Student: How can a small protein grip a site that mixes oily side chains with positive charges? The target is YkoP, an uncharacterized Bacillus subtilis protein: MKTCFLSIWRVVDPIYFFFSRLSLIDNDQKSVFRVRLTKYKGHHVVLSDGTHIRKNDVLVKIHLHNIKLIRELQSIESAVRKGIIIYQKVYQSMPLLLDYINNHKKSEKIKGIIGITMLDKGVERLGFDVITPVNPFYRCFKKVSHVPILYLTSKPVSLRHLPNSSYLFISKEKLQKTYQKKD

The starting minibinder is: DDEEDEEDDEEFLQKVAGFMSFAKSPEQSSFLAFFLLFFTDDEDAELVIKFLIKNGYYRAARDVINFLKAQ

Folding the sequences together gives this model.
């Protein structure tokens, strides 16, 4: 079952990566993130640190590298242990994401990071603000693309009962304060 | 800045054009257009739709627009 599912996603993921305009953030592939720059098209948001995110602000959109996580965690049966390992891998990737932003040629225009997840535990400890979307009509169609991570966590997978997605935001300034090593 | 955005869009649209060129019927064009929307980021949906219209994929564009409105 898991071997067949993983084989399907091994074919699907390169196709997704080819069209998604995503980039890896490090050459060693230590990060769990794939990213792209985007211009924010949602409603005005004020983050917990007072940062305003307005329409057309430049953000780094982050995606979890699902097939990489599935491969690395497929031998672990405990959902609790998987969750802890995923959190640790995300935590370890946050400084790499900061380095990506700081080294980007558009670094001065980037205001922060936006992500979309069905996994809401622990993200606030990483510094993210969690904002529940009001009603993203297009998001229902895209919920299926998030199914692989739900399968890893042993949650039931049903199209009628998929968890709602949440937006994650962190400003560049908060990311720097939280993850930049002291000079 | 705007020039880099145009270059990135052109690179992406070349991939879209290559993929759509496999369609040999209006039905196949619609299928491939939905495939693209499933595998592209949300922010690119309008760009894909504009491409479909500009390049004569009118049935595919209509089908995609109607689907997105129905959501």
């Amino acid at each position: 079952m898991k071997t067949c599912f993983l084989s399907i996603w091994r074919v699907v993921d390169p196709i997704y990566f080819f069209f998604s305009r995503l980039s890896l953030i490090d050459n060693d592939q230590k990060s769990v993130f794939r990213v792209r720059l985007t211009k924010y098209k949602g409603h005005h948001v004020v983050l917990s640190d007072g940062t305003h995110i307005r329409k057309n602000d430049v953000l780094v959109k982050i995606h979890l590298h699902n097939i990489k996580l599935i491969r690395e965690l497929q031998s672990i049966e405990s959902a609790v242990r998987k969750g802890i390992i995923i959190y640790q891998k995300v935590y370890q990737s946050m400084p790499l994401l900061l380095d990506y932003i700081n080294n980007h040629k558009k670094s001065e225009k980037i205001k922060g990071i936006i992500g979309i997840t069905m996994l809401d535990k622990g993200v606030e400890r990483l510094g993210f603000d969690v904002i529940t979307p009001v009603n993203p009509f297009y998001r229902c169609f895209k919920k299926v693309s998030h199914v692989p991570i739900l399968y890893l966590t042993s949650k039931p997978v049903s199209l009628r009962h998929l968890p709602n997605s949440s937006y994650l935001f962190i400003s560049k300034e908060k990311l720097q304060k939280t993850y930049q090593k002291k000079d | 800045d705007d020039e880099e955005d145009e270059e990135d869009d052109e690179e992406f649209l070349q991939k879209v054009a290559g993929f759509m060129s496999f369609a040999k019927s209006p039905e196949q064009s619609s299928f491939l257009a939905f495939f693209l929307l499933f595998f592209t980021d949300d922010e690119d949906a309008e760009l894909v739709i504009k491409f479909l219209i500009k390049n004569g994929y009118y049935r595919a564009a209509r089908d995609v627009i109607n689907f997105l409105k129905a959501q």

Tutor: All structures here are computed, and each edit's effect is inferred from a predicted interface rather than measured. Residues belong to the binder unless assigned to the target, and the parent sequence is the best design so far.

Student: Step 1 combines p.Asp8Thr, p.Leu36Tyr and p.Thr40Trp. What do the old residues touch?

Tutor: The start has no reliable placement, so its contacts are unknown. These edits leave the ranking about level and are dropped.

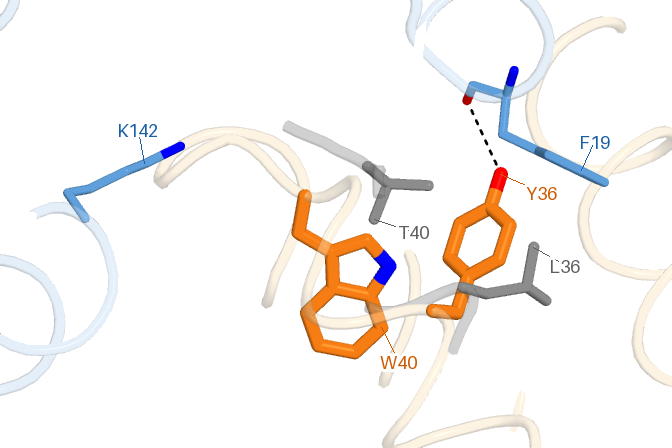
Edits p.Leu36Tyr and p.Thr40Trp (old gray, new orange) near target Phe19 and Lys142 (blue). In every panel, a dashed line is a polar contact in that particular model; a bond that most other predictions lack is treated as absent in the text.

Student: What about p.Glu4Asp, p.Lys24Gly and p.Asp42Arg?

Tutor: Predicted binding is weaker, with no trustworthy geometry to explain why.

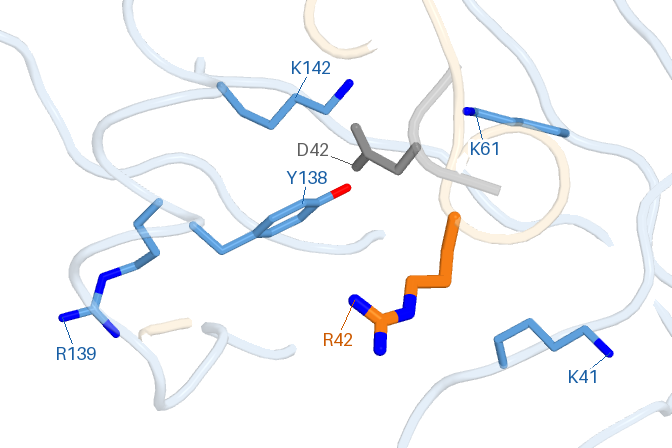
Edit p.Asp42Arg near target Lys61 and Arg139.

Student: And p.Phe39Glu, in helix 2?

Tutor: It ranks worse. Placement stays uncertain, but this position may prefer a hydrophobic side chain.

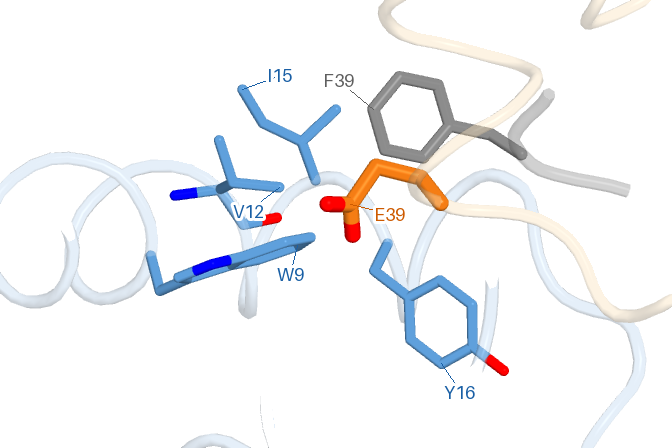
Edit p.Phe39Glu near target Val12, Ile15 and Tyr16.

Student: Step 4 makes p.Asp1Glu, p.Asp42Tyr and p.Leu68Tyr.

Tutor: The trio is predicted to be tolerated, but neither improves on the start nor settles its placement.

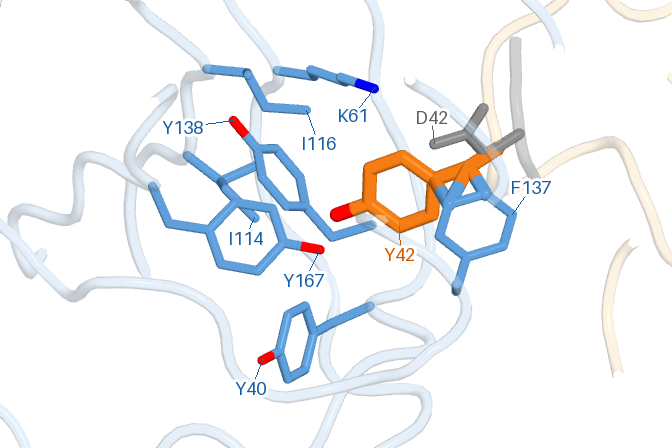
Edit p.Asp42Tyr near target Lys61 and Tyr138.

Student: How do p.Glu4Asp, p.Lys15Met and p.Phe35Arg fare?

Tutor: They bring a predicted loss, again without interpretable contacts.

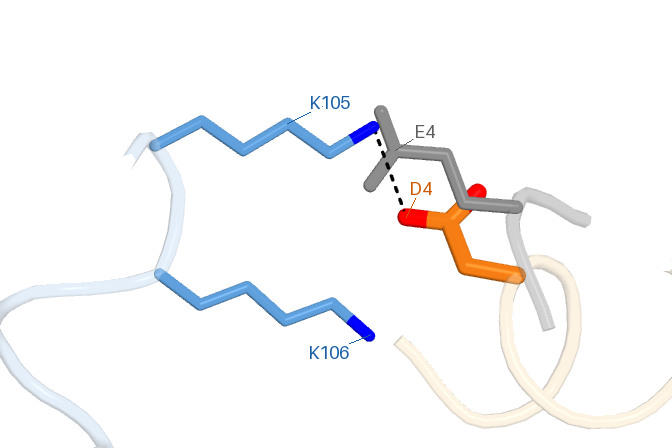
Edit p.Glu4Asp near target Lys105 and Lys106.

Student: And p.Glu4Gln, p.Phe12Trp and p.Glu43Tyr?

Tutor: Predicted binding is essentially unchanged, and the orientation remains unresolved.

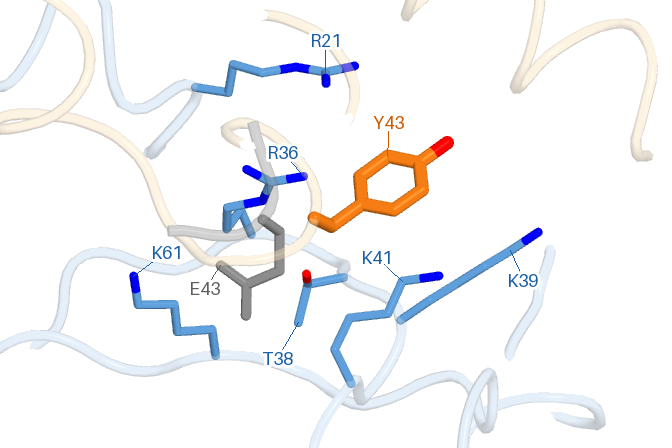
Edit p.Glu43Tyr near target Arg36 and Lys61.

Student: Step 7 reverses a loop charge with p.Asp41Lys.

Tutor: That ranks worse, so the start remains the parent sequence. Repulsion from the target's basic residues is plausible, though the structure is too uncertain to tell.

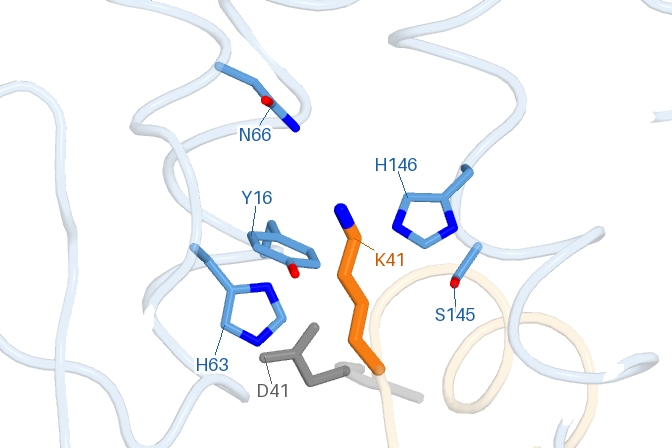
Edit p.Asp41Lys near target Tyr16 and His63, with the old binder overlaid on the new pose.

Student: Step 8 pairs p.Phe38Gly, in helix 2, with p.Asp41Glu.

Tutor: Predicted binding is far stronger, and this becomes the parent sequence. The binder now has a credible placement. Glu41 hydrogen-bonds to target Tyr16 and His63, rests against target Ser20 and Arg36, and forms a salt bridge with target Lys61. Gly38 makes no consistent contact. Glutamate's extra methylene may supply reach, while losing the ring may remove an obstruction, but neither edit is isolated.

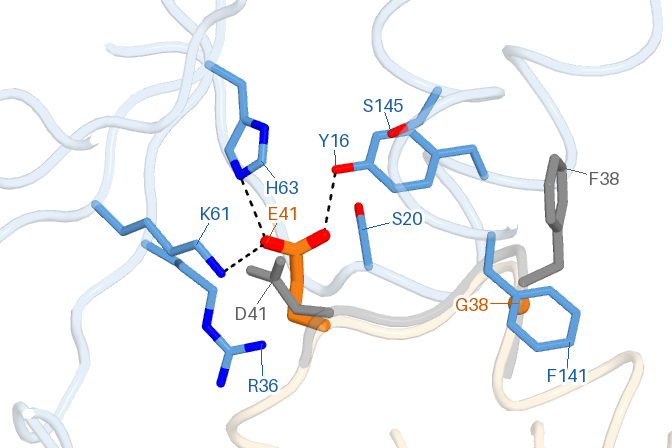
Edits p.Asp41Glu and p.Phe38Gly near target Tyr16, Lys61, His63 and Phe141.

Student: What does p.Phe34Leu do?

Tutor: Phe34, in helix 2, has no lasting target contact. The edit gives a predicted gain and is kept. Leu34 has no lasting contact either, and although Asp42 now meets target Tyr138, the contacts offer no clear explanation.

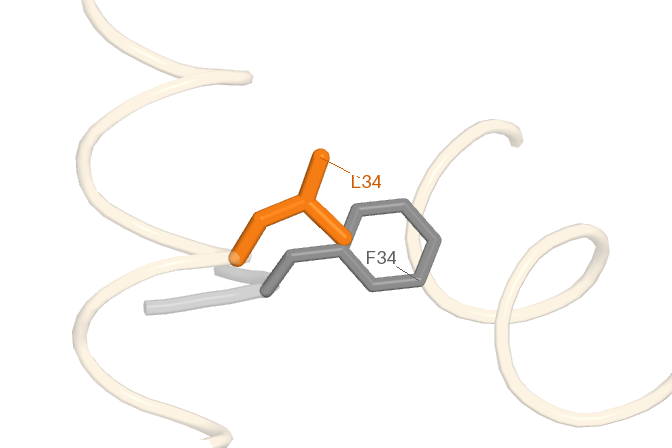
Edit p.Phe34Leu, with no target residue close enough to draw.

Student: Step 10 brings p.Leu37Phe, p.Asp42Met and p.Gln71Phe.

Tutor: Asp42, in helix 3, lies against target Tyr138 and Phe141, while Leu37 and Gln71 only graze the latter. The variant ranks far worse. Phe37 meets target Phe141, Met42 adds target Phe137, and Phe71 meets target Cys140. However, Phe39 leaves target Phe19 and Glu41 leaves target Arg36, so the new oily contacts may come at the expense of more useful ones.

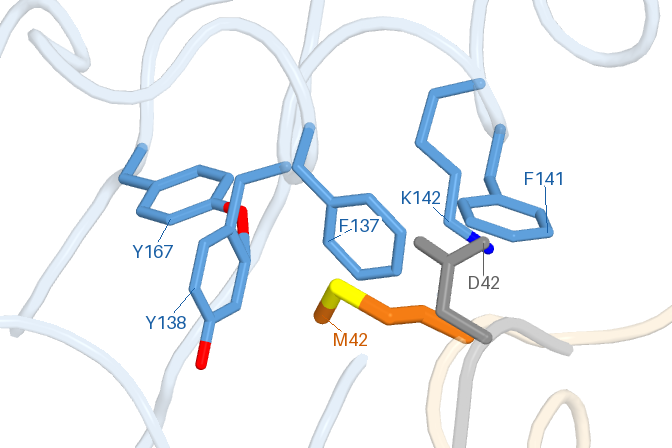
Edit p.Asp42Met near target Phe137, Tyr138 and Phe141.

Student: What about p.Asp8Glu, p.Phe67Val and p.Gln71Leu?

Tutor: Asp8 pairs with target Arg21, and Phe67 leans on target Phe141, which Gln71 brushes. The set is predicted to be damaging. Leu71 gains packing on target Phe141 and Ser145, but Glu8 loses the salt bridge and the smaller Val67 loses contact, which probably costs more.

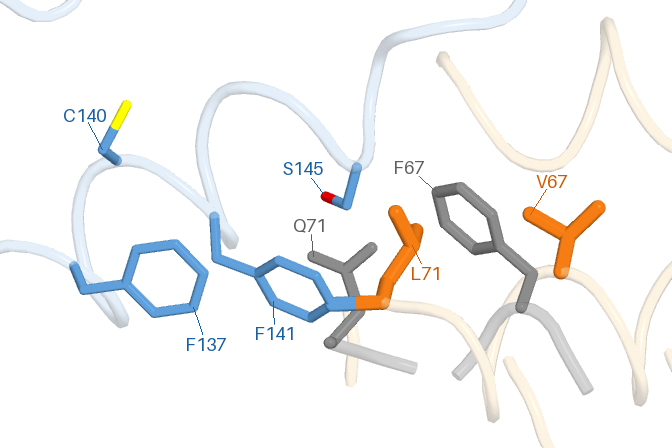
Edits p.Gln71Leu and p.Phe67Val near target Phe141 and Ser145.

Student: Step 12 makes p.Lys15Arg and p.Glu41Gln.

Tutor: Lys15, in helix 1, hydrogen-bonds to the backbone of target Phe18, and Glu41 pairs with target Lys61 and Lys142. Predicted binding is weaker. Arg15 preserves lysine's contacts, and Gln41 still hydrogen-bonds to target Tyr16 and His63. A neutral amide cannot form salt bridges, though, so the missing charge is the likely cause.

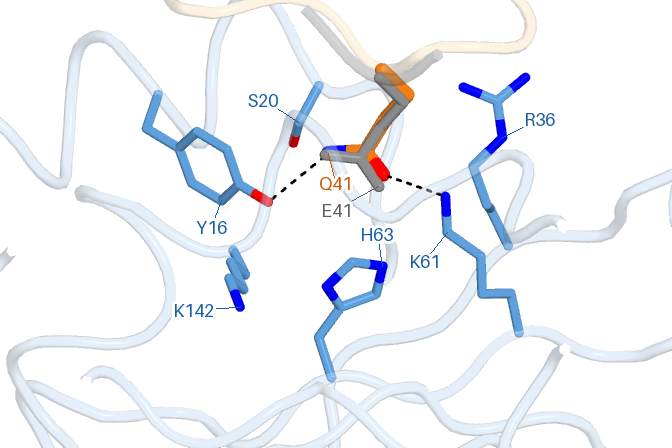
Edit p.Glu41Gln near target Tyr16, Lys61 and His63.

Student: And p.Asp8Glu, p.Phe12Tyr and p.Asp42Glu?

Tutor: Beforehand, Asp8 pairs with target Arg21, Phe12 touches target Phe19 and Arg21, and Asp42 touches target Tyr138 and Phe141. The result is a predicted loss. Glu42 gains salt bridges to target Lys61 and Arg139, Tyr12 keeps the same partners, and Glu8 trades its salt bridge for a backbone hydrogen bond. The cost may lie in the helix 1 edits.

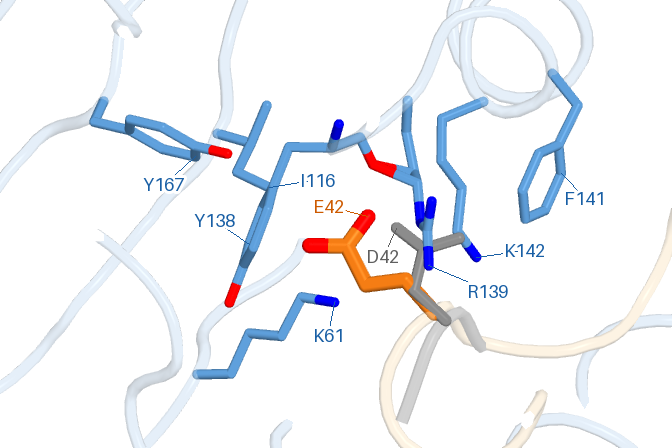
Edit p.Asp42Glu near target Lys61, Tyr138 and Arg139.

Student: Step 14 combines p.Lys15Arg, p.Phe39Met and p.Asp42Glu.

Tutor: The parent sequence is still that of step 9, where Phe39 covers target Val12, Ile15, Tyr16 and Phe19, and Lys15 and Asp42 sit as described. This combination ranks better and is carried forward. Met39 covers the same patch, and Arg15 adds target Phe19. Glu42 pairs with target Lys61 and hydrogen-bonds to the backbone of target Arg139. Flexible packing and a longer acid could both contribute.

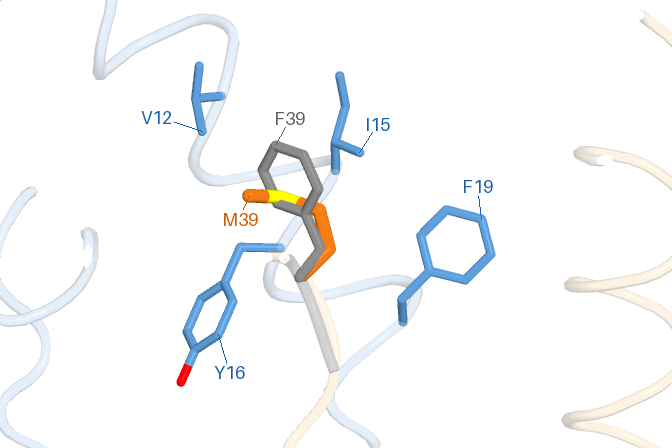
Edit p.Phe39Met near target Val12, Ile15, Tyr16 and Phe19.

Student: What follows from p.Met39Phe, p.Thr40Val and p.Glu42Lys?

Tutor: Met39 and Glu42 hold those contacts, while Thr40 skims target Phe19. The predicted loss is large. Phe39 retains the patch and Val40 makes only glancing contact. Lys42 gives up the salt bridge and reaches the backbone of target Pro136 and Phe137. Reversing a charge near target Lys61 probably hurts.

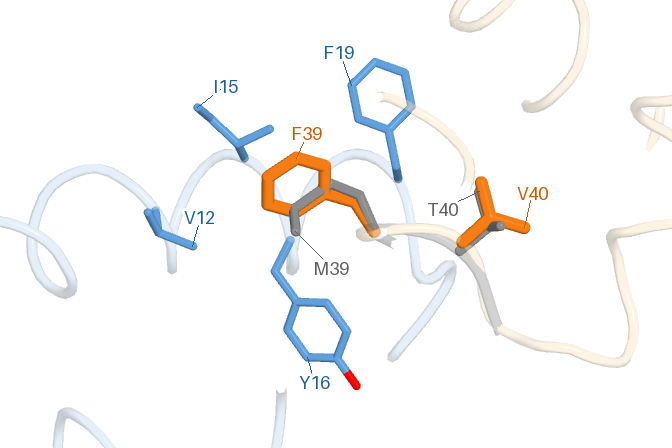
Edits p.Met39Phe and p.Thr40Val near target Ile15 and Phe19.

Student: And p.Met39Phe alone, on that hydrophobic patch?

Tutor: It ranks worse, although Phe39 keeps methionine's partners and adds target Pro148. This isolates a predicted preference for methionine, perhaps because a flexible chain fits better than a rigid ring. The milder loss also suggests that the other edits in step 15 add harm.

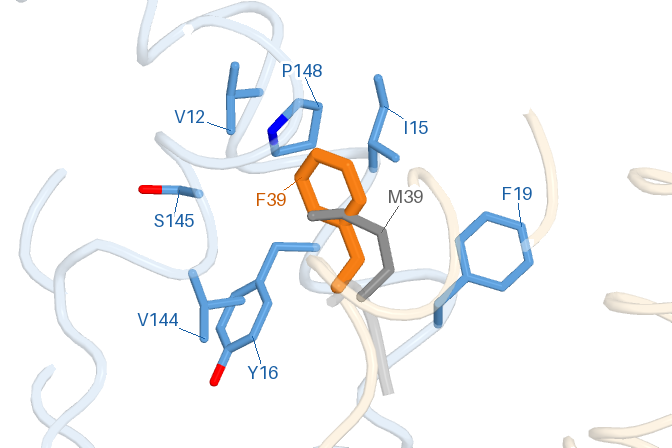
Edit p.Met39Phe near target Tyr16, Phe19 and Pro148.

Student: Step 17 makes p.Arg15Lys, p.Glu41Gln and p.Glu42Asp.

Tutor: Arg15 touches target Phe18 and Phe19, and both glutamates pair with target Lys61. Predicted binding is far weaker. Lys15 loses target Phe19, Gln41 keeps hydrogen bonds without the charge, and the shorter Asp42 hardly reaches the target. Losing both salt bridges is a likely reason.

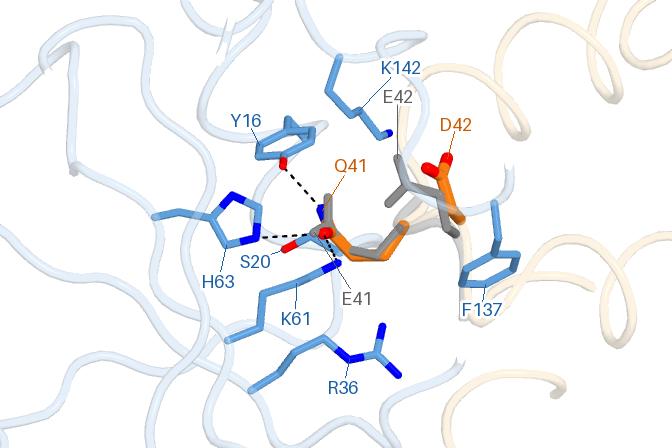
Edits p.Glu41Gln and p.Glu42Asp near target Tyr16, Lys61 and His63.

Student: What about p.Asp1Tyr, p.Phe35Leu and p.Leu36Val?

Tutor: Asp1 grazes target Lys106, while Phe35 and Leu36 rest on target Ile15 and Phe19, respectively. The edits are predicted to be severely damaging, and the binder can no longer be placed reliably. Smaller side chains on helix 2 may undermine its packing, though no single edit can be blamed.

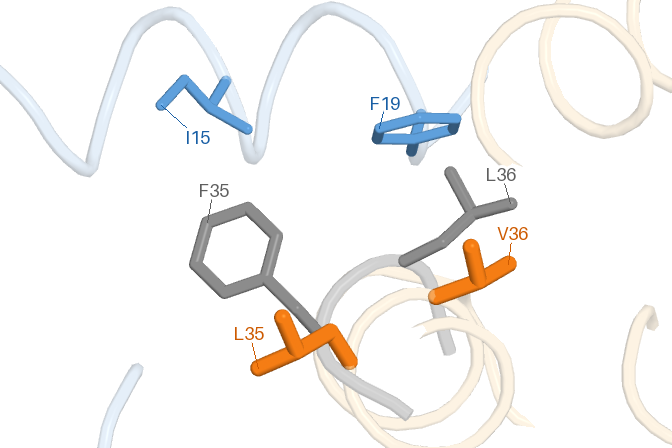
Edits p.Phe35Leu and p.Leu36Val near target Ile15 and Phe19.

Student: Which design ranks best overall?

Tutor: The one from step 14, carrying p.Lys15Arg, p.Phe34Leu, p.Phe38Gly, p.Phe39Met, p.Asp41Glu and p.Asp42Glu. It ranks far better than the start, with moderate confidence in its predicted interface. Its sequence is: DDEEDEEDDEEFLQRVAGFMSFAKSPEQSSFLALFLLGMTEEEDAELVIKFLIKNGYYRAARDVINFLKAQ

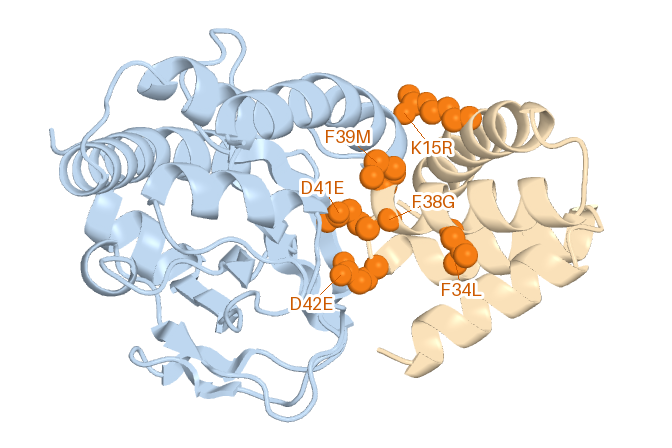
The final complex, with the target pale blue, the binder pale orange and changed side chains as orange spheres.

Student: So what does this target want from a binder?

Tutor: The predictions favor an acidic stretch beside a hydrophobic face. Glu41, Glu42 and Glu43 gather around target Lys61, with Glu41 also hydrogen-bonding to target Tyr16 and His63, while Asp44 pairs with target Arg21 and Arg36. On helix 1, Glu4, Asp5 and Asp9 meet target Lys105, Lys106 and Arg21.

Phe19, Phe35, Leu36 and Met39 cover the target's oily helix, with methionine preferred over phenylalanine at 39, and Arg15 reaches the backbone of target Phe18. Away from direct contact, Leu34 is favored, and Gly38 accompanies the large predicted gain.

The predictions argue against neutralizing or reversing the acids at 41 and 42, or putting an acid at 39. More tentatively, since those edits come in groups, they disfavor shrinking 35 and 36 or adding oily contacts around target Phe141 at the expense of the main interface.